# Mutational analysis of a nanobody against a Caudoviricetes DUF4326 domain-containing protein

Target sequence: MLPLAPATRVVSMRNGNKDYDVRIDRETKWGNKFYMTHETVAERNRVCDEHETDLWEKIENGEILLRHLLELYGKKLGCWCSPKRCHGDALVRAAEWAYQLNCKYERIKRTYRKRRNAKRKQAAQSKSANTRNKKKIPRQ

Starting nanobody (VHH): QLQLVESGGGLVQAGGSLRLSCTASGSAFIMGWFRQGPGKEREFVAYIFPKSGIAYYADSVKGRFTISRDNAKNTLYLQMNSLKSEDTAVYYCAALPPGSADDDVWGKGTRVTVSS

Computed backbone of the complex, before any changes:
Amino acid sequence: MLPLAPATRVVSMRNGNKDYDVRIDRETKWGNKFYMTHETVAERNRVCDEHETDLWEKIENGEILLRHLLELYGKKLGCWCSPKRCHGDALVRAAEWAYQLNCKYERIKRTYRKRRNAKRKQAAQSKSANTRNKKKIPRQ
Amino acid sequence: QLQLVESGGGLVQAGGSLRLSCTASGSAFIMGWFRQGPGKEREFVAYIFPKSGIAYYADSVKGRFTISRDNAKNTLYLQMNSLKSEDTAVYYCAALPPGSADDDVWGKGTRVTVSS
């Protein structure tokens, strides 16, 4: 089901473009709160790096939850900076990361259910093998 | 480099309890427990964001297991109550760094055997 969603991406809101799903500019909670002192590549890199560090801190401390990041997944994130590097690049990475973590959690749940059913069948058919495995525990 | 060492495994009767520990050599973004039963693939048990304490559990252990962390000691815990024979497994501690699935760090495991 991964191919069903389009890739999460940053799009420009410039030139009256309204073809975006979520705004990530400073008028929203997704905005970059770090300001450049000059319009240079070095300053742009600095404020984007600071934003990304802050983003991961907020994820770690629970200010930003996985469900909030999943709301960005597969969406067009509107900003003013594209195609120049912007904080939206970090939001794309975080949303994709949150999606991958969610898939891991859901896949593990389904795998456990399948294994529980197979274990019940296997235990009925190979009870003596399971007893032999118990005798091999290291703490004896 | 980050190292994880599990302890607290052993033999316990069904219905009993055990507490597993995992000592980390440093801090981690997400920590969790996975387990591997006899003849099975490794499966998710629980993980926690240590800073916030927000935790996630496999359905099979919800209400019976509790994950927690002592950040001062860099130690992760798994309190396992109402143990069942199906909980028999080698339990692995894991650390999941931010933004990368390639950076998972695993302990060597601790064995739990639940007898009926």
């Amino acid at each position: 089901m991964l191919p069903l969603a389009p890739a999460t991406r940053v799009v420009s809101m410039r030139n009256g473009n309204k073809d975006y799903d979520v705004r990530i500019d400073r008028e929203t909670k997704w905005g970059n709160k770090f300001y450049m002192t000059h319009e240079t590549v070095a300053e742009r890199n600095r404020v984007c790096d600071e934003h990304e560090t802050d983003l991961w801190e907020k994820i770690e401390n629970g200010e930003i939850l996985l469900r909030h990041l999943l709301e960005l997944y597969g969406k067009k994130l509107g900003c003013w900076c594209s195609p120049k590097r912007c904080h939206g690049d970090a939001l794309v990475r975080a949303a994709e990361w949150a999606y991958q973590l969610n898939c891991k959690y859901e896949r593990i749940k389904r795998t456990y259910r399948k294994r529980r059913n197979a274990k019940r069948k296997q235990a009925a058919q190979s009870k003596s093998a399971n007893t032999r495995n118990k005798k091999k525990i290291p703490r004896q | 480099q980050l190292q994880l060492v599990e302890s607290g495994g052993g033999l316990v009767q069904a219905g009993g309890s055990l507490r597993l520990s995992c000592t980390a050599s440093g801090s981690a973004f997400i920590m969790g427990w996975f387990r591997q039963g006899p003849g099975k693939e490794r499966e998710f048990v629980a993980y926690i964001f240590p800073k916030s304490g927000i935790a996630y559990y496999a359905d099979s252990v919800k209400g019976r297991f509790t994950i927690s962390r002592d950040n001062a000691k860099n130690t992760l815990y798994l309190q396992m109550n109402s143990l069942k024979s199906e909980d028999t497994a080698v339990y692995y501690c894991a650390a999941l760094p931010p933004g990368s699935a390639d950076d998972d760090v695993w302990g060597k495991g601790t064995r739990v055997t639940v007898s009926s």

The site is largely helical, combining hydrophobic target residues (W56, L66, W97, L101, Y105) with polar ones (E60, N61, K104). Numbering runs sequentially along each chain and follows no antibody scheme. All structures here are modeled, and every binding effect is a prediction drawn from them. Each mutant is compared with the parent sequence, the best design so far.

## 1. F29K

F29K, when placed in the parent sequence, shifts predicted binding unfavorably. Binder F29 lies against target W56, E60 and W97, whereas the mutant has no reliable placement. A charged side chain may suit the two tryptophans poorly.

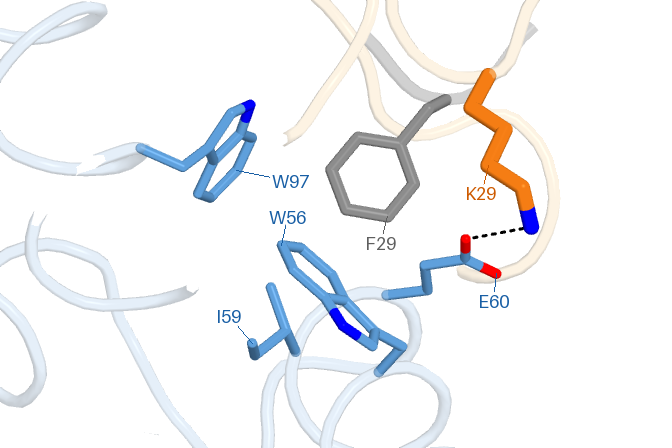
F29K near target W56, E60 and W97, with the old side chain gray, the new one orange and target residues blue. Only one of the repeated predictions is pictured each time, with dashes for its possible hydrogen bonds; some don't hold up in repeat predictions, and the text doesn't count them.

## 2. K51E

With K51E, the binder is expected to bind less readily. Binder K51 rests against target E60, so the charge reversal may bring two repelling carboxylates together, although the mutant's geometry is uncertain.

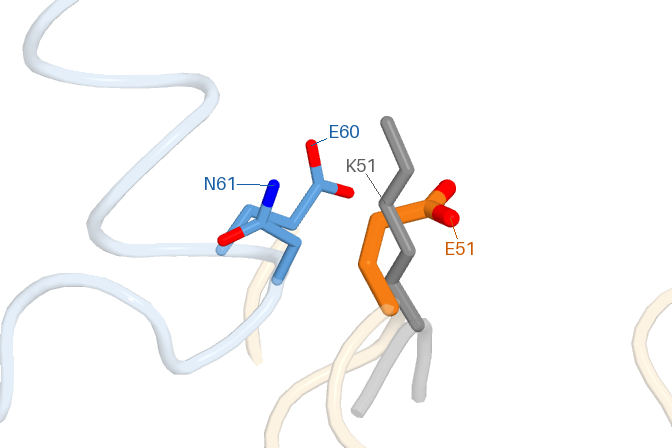
K51E laid onto the parent pose, beside target E60 and N61.

## 3. K51A+G99Y

According to the model, K51A+G99Y likely diminishes binding. It removes the lysine that meets target E60 and adds a ring where binder G99 only grazes target W56 and W97. The mutant does not dock convincingly, and either lost contact or crowding could be responsible.

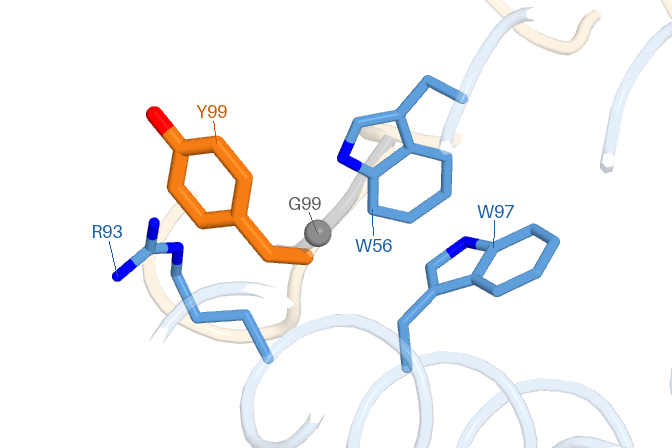
G99Y with target W56, R93 and W97.

## 4. F49Y+I54S

The predicted outcome of F49Y+I54S is a loss of affinity. Binder F49 sits against target L66 and W97, while binder I54 brushes target G62 and L65. Both mutations add a hydroxyl to a nonpolar position, which may weaken packing, but no dependable complex emerges to show this.

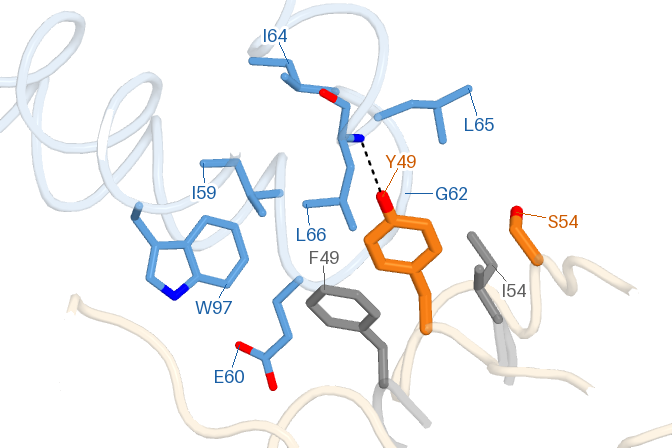
F49Y+I54S with target G62, L65, L66 and W97.

## 5. Y47W+L96D

Introducing Y47W+L96D shifts computed binding unfavorably. Binder Y47 contacts target L101, and binder L96 touches it lightly. The mutant's placement is unresolved; a larger ring or a new charge near this leucine could each be costly.

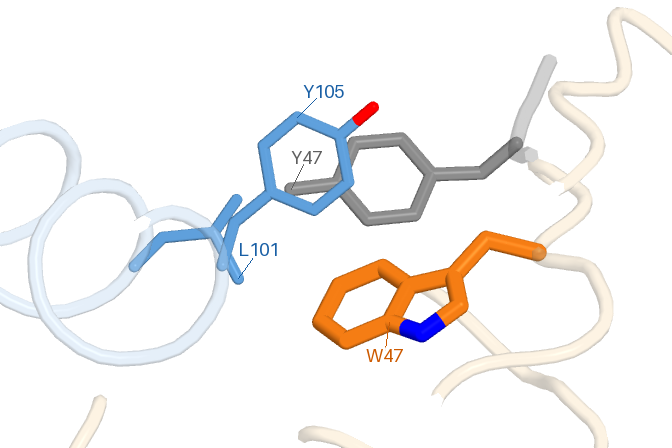
Y47W with target L101 and Y105.

## 6. F29V+K51T

Carrying F29V+K51T, the binder is predicted to engage the target less readily. Both original residues contact target E60, and binder F29 also reaches target W56 and W97. The shorter replacements may cover less of this surface, though their contacts cannot be assigned.

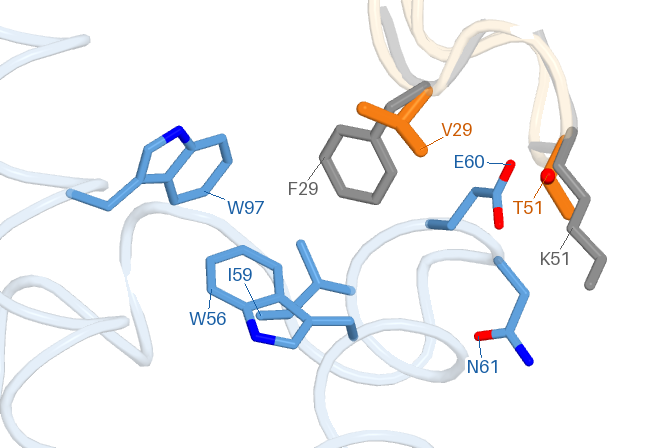
F29V+K51T laid onto the parent pose, near target W56, E60, N61 and W97.

## 7. A28S+F49L

Modeling suggests that A28S+F49L weakens binding. Binder A28 has no steady target contact, whereas binder F49 meets target L66 and W97. Loss of the aromatic ring is the likelier cause, but it is not tested alone and the mutant's orientation is unclear.

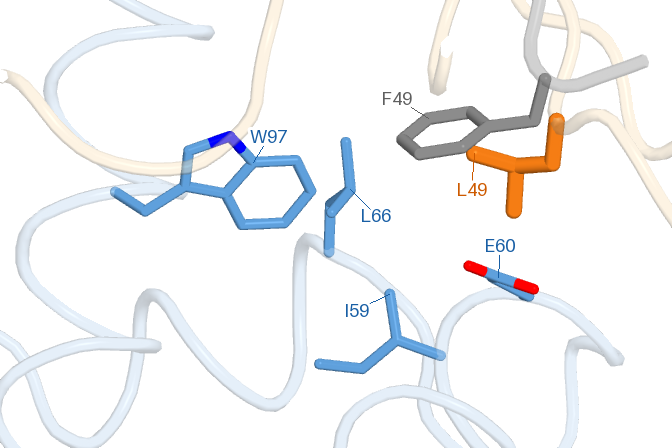
F49L with target I59, L66 and W97.

## 8. P97G

For P97G, the prediction is a loss of affinity. Binder P97 only skims target W97, so direct contacts hardly explain the poorly defined complex. Glycine may loosen a loop that proline holds in shape. The starting design remains the parent sequence.

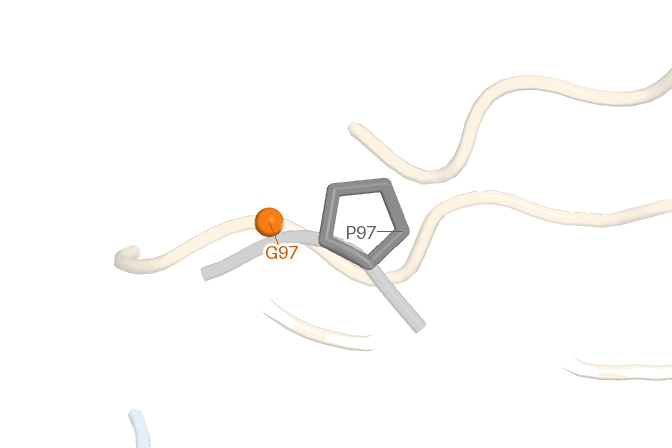
P97G, with no target residue close enough to be drawn.

## 9. P98I+A101V

P98I+A101V, placed in the parent sequence, shifts predicted binding favorably. Binder I98 keeps the contact with target W56, and binder V101 reaches target Q100 and L101, where alanine had no steady partner. The pose shifts, and binder S100 gains a backbone hydrogen bond to target W97. Branched aliphatic side chains plausibly fill this surface better, though their contributions cannot be separated. Both mutations are carried forward.

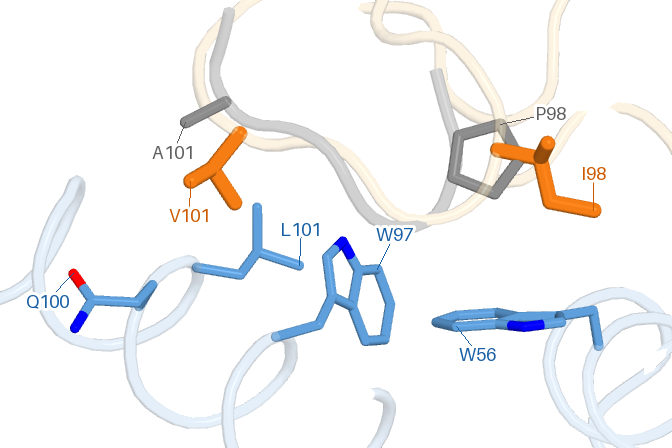
P98I+A101V with target W56, W97, Q100 and L101.

## 10. S100R+V101A

With S100R+V101A, the binder is expected to bind far less readily. The pair removes the valine lying against target Q100 and L101 and puts a bulky cation at the position that hydrogen-bonds to target W97. Either could explain why no clear binding mode remains.

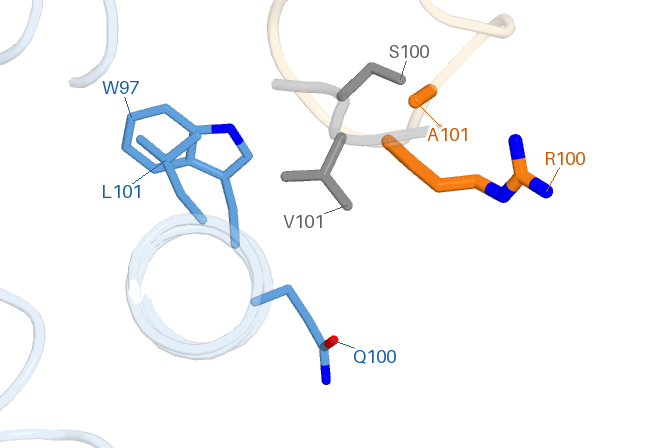
S100R+V101A laid onto the parent pose, beside target W97, Q100 and L101.

## 11. I30L

The model indicates that I30L likely diminishes binding sharply. Binder I30 leans on target W97, and the mutant cannot be placed reliably. Leucine matches isoleucine in size and is similarly hydrophobic, so the branching pattern appears to matter.

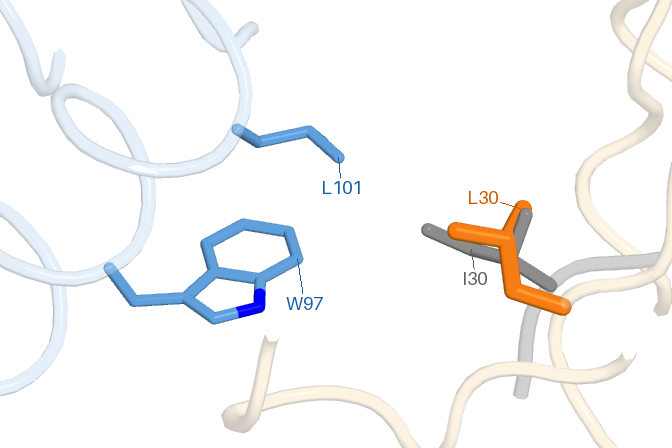
I30L with target W97 and L101.

## 12. K51T+S100T

The computed result for K51T+S100T is a loss of affinity. Binder T51 still touches target E60 and adds target N61, while binder T100 preserves the backbone hydrogen bond to target W97. These contacts do not explain the loss, though removing a positive charge near the glutamate may contribute.

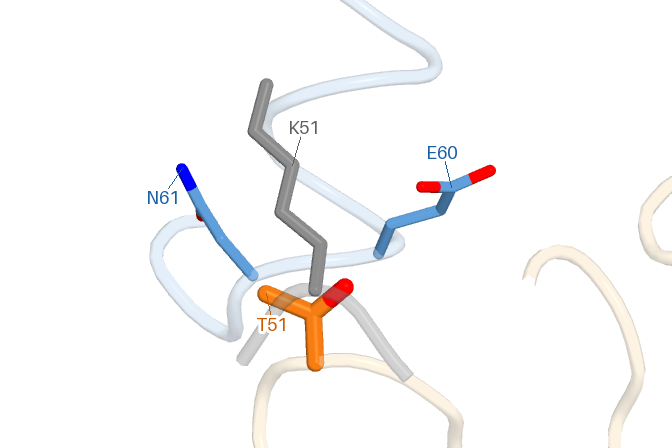
K51T with target E60 and N61.

## 13. L96Y

Placing L96Y in the parent sequence causes a large unfavorable shift in predicted binding. Binder L96 makes only marginal contact with target L101, yet the mutant lacks a credible docked arrangement. Tyrosine may crowd the interface or disturb the binder's own loop.

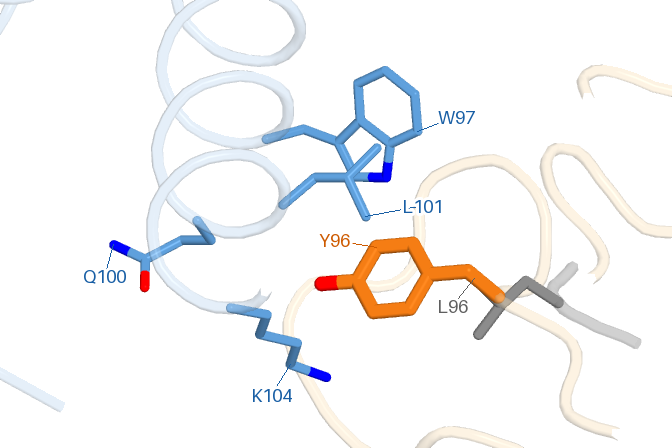
L96Y with target W97, Q100, L101 and K104.

## 14. F29N+I98W

Bearing F29N+I98W, the binder is predicted to bind much less readily. Binder F29 and I98 both contact target W56, with the former also meeting target E60 and W97. The new contacts are uncertain, and the polar amide, the bulky indole or both may fit badly here.

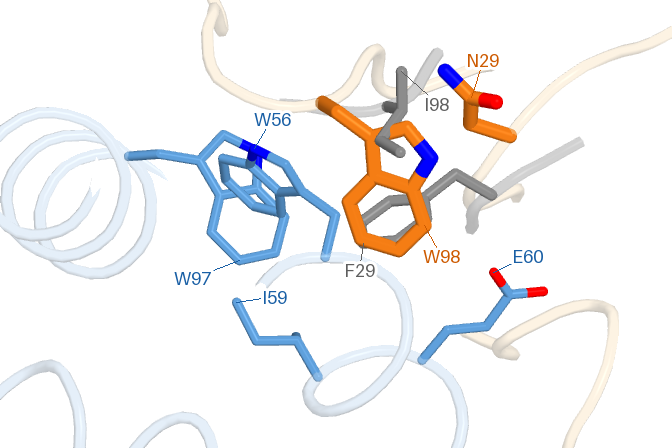
F29N+I98W with target W56, I59, E60 and W97.

## 15. F29P

According to the model, F29P likely enhances binding. Binder P29 retains target E60 but gives up target W56 and W97, while binder I98 gains contact with target I59. The aromatic ring is therefore dispensable; proline may stiffen its loop or leave room for I98 to settle. F29P joins the parent sequence.

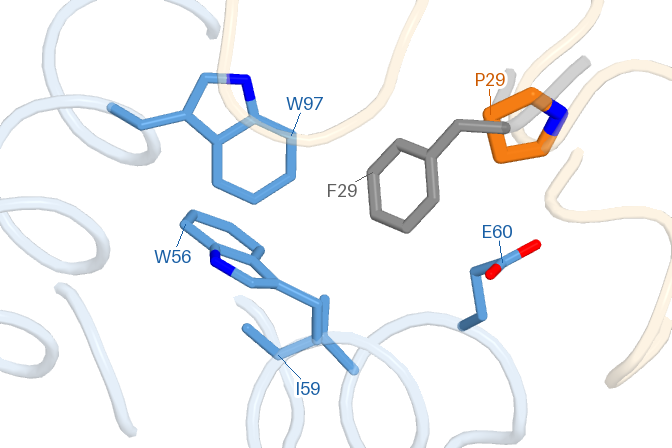
F29P with target W56, I59, E60 and W97.

## 16. I98K+V101A

The predicted outcome of I98K+V101A is a large loss of affinity. In the parent sequence, I98 nestles among target W56, I59, E60 and W97. Binder V101 contacts target Q100 and L101 and forms a backbone hydrogen bond to target K104. The mutant finds no settled position, perhaps because it adds charge to one mostly nonpolar patch and trims packing at the other.

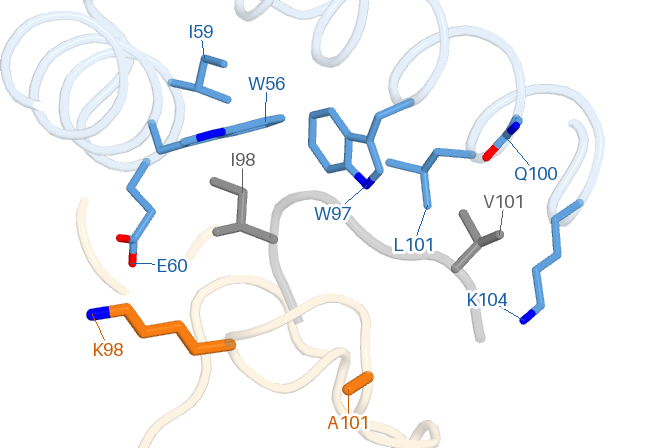
I98K+V101A laid onto the parent pose, near target W56, I59, W97, Q100 and L101.

## 17. Y47F+D104E

Introducing Y47F+D104E shifts computed binding favorably. Binder Y47 at this stage contacts target L66, whereas F47 reaches both target L66 and L101. Binder E104 keeps the salt bridge to target K104. Dropping the hydroxyl may suit the leucines, and the longer acid may pair more comfortably, but neither effect is isolated. Both mutations are kept.

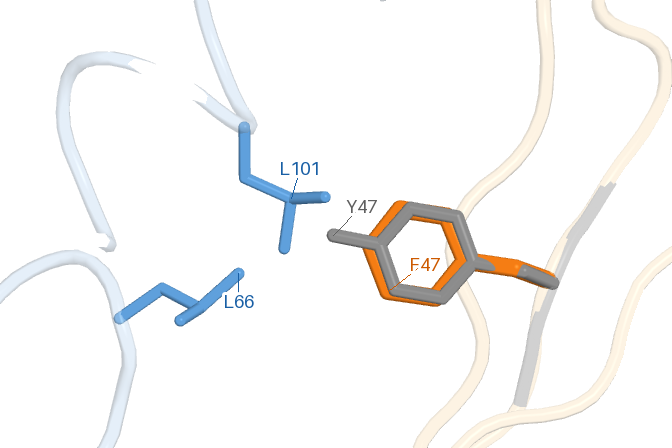
Y47F, with the old binder laid onto the new pose, beside target L66 and L101.

## 18. I30Y

With I30Y, the binder is expected to bind far less readily. Binder I30 contacts target W97, and the tyrosine mutant yields no trustworthy complex. Together with I30L, this suggests a position that needs isoleucine's particular shape.

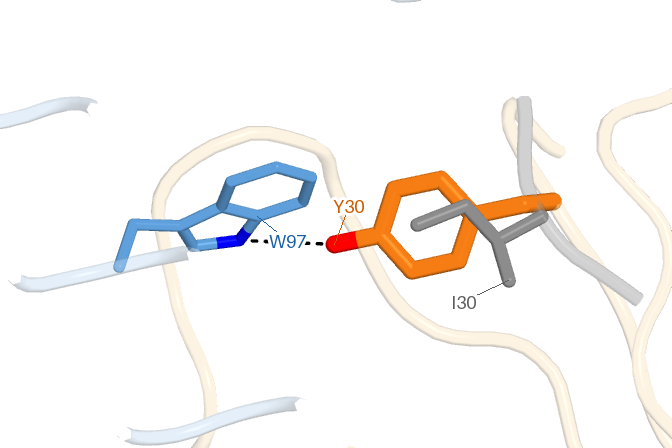
I30Y with target W97.

## Final design and target preferences

The best design is F29P+Y47F+P98I+A101V+D104E. It is predicted to bind far better than the starting nanobody, with moderate confidence in the modeled interface.

Final sequence: QLQLVESGGGLVQAGGSLRLSCTASGSAPIMGWFRQGPGKEREFVAFIFPKSGIAYYADSVKGRFTISRDNAKNTLYLQMNSLKSEDTAVYYCAALPIGSVDDEVWGKGTRVTVSS

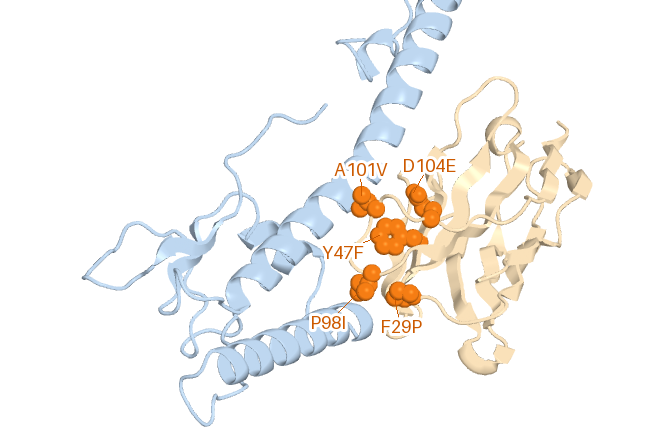
The final complex, with the target pale blue, the binder pale orange and side chains that differ from the start as orange spheres.

The predictions favor closely fitted nonpolar side chains over the target's hydrophobic patch. Binder I98 covers target W56, I59 and W97, binder I30 meets target W97, and binder V101 lies against target Q100 and L101. Phenylalanines at binder positions 47 and 49 share target L66 with binder Y56, while binder F44 contacts target Y105. Proline is preferred at binder position 29, and over glycine at 97, possibly for loop shape.

The favored polar contacts pair complementary charges: binder K51 forms a salt bridge with target E57, and binder E104 with target K104. Binder S52, S100 and V101 add backbone hydrogen bonds to target E60, W97 and K104, respectively.

On the binder, the predictions argue against lysine at 29, glutamate at 51, leucine or tyrosine at 30, and tyrosine at 96. Charged or bulky aromatic residues at 98 to 100, and replacements for F49, also look unfavorable, though that evidence comes only from paired mutations.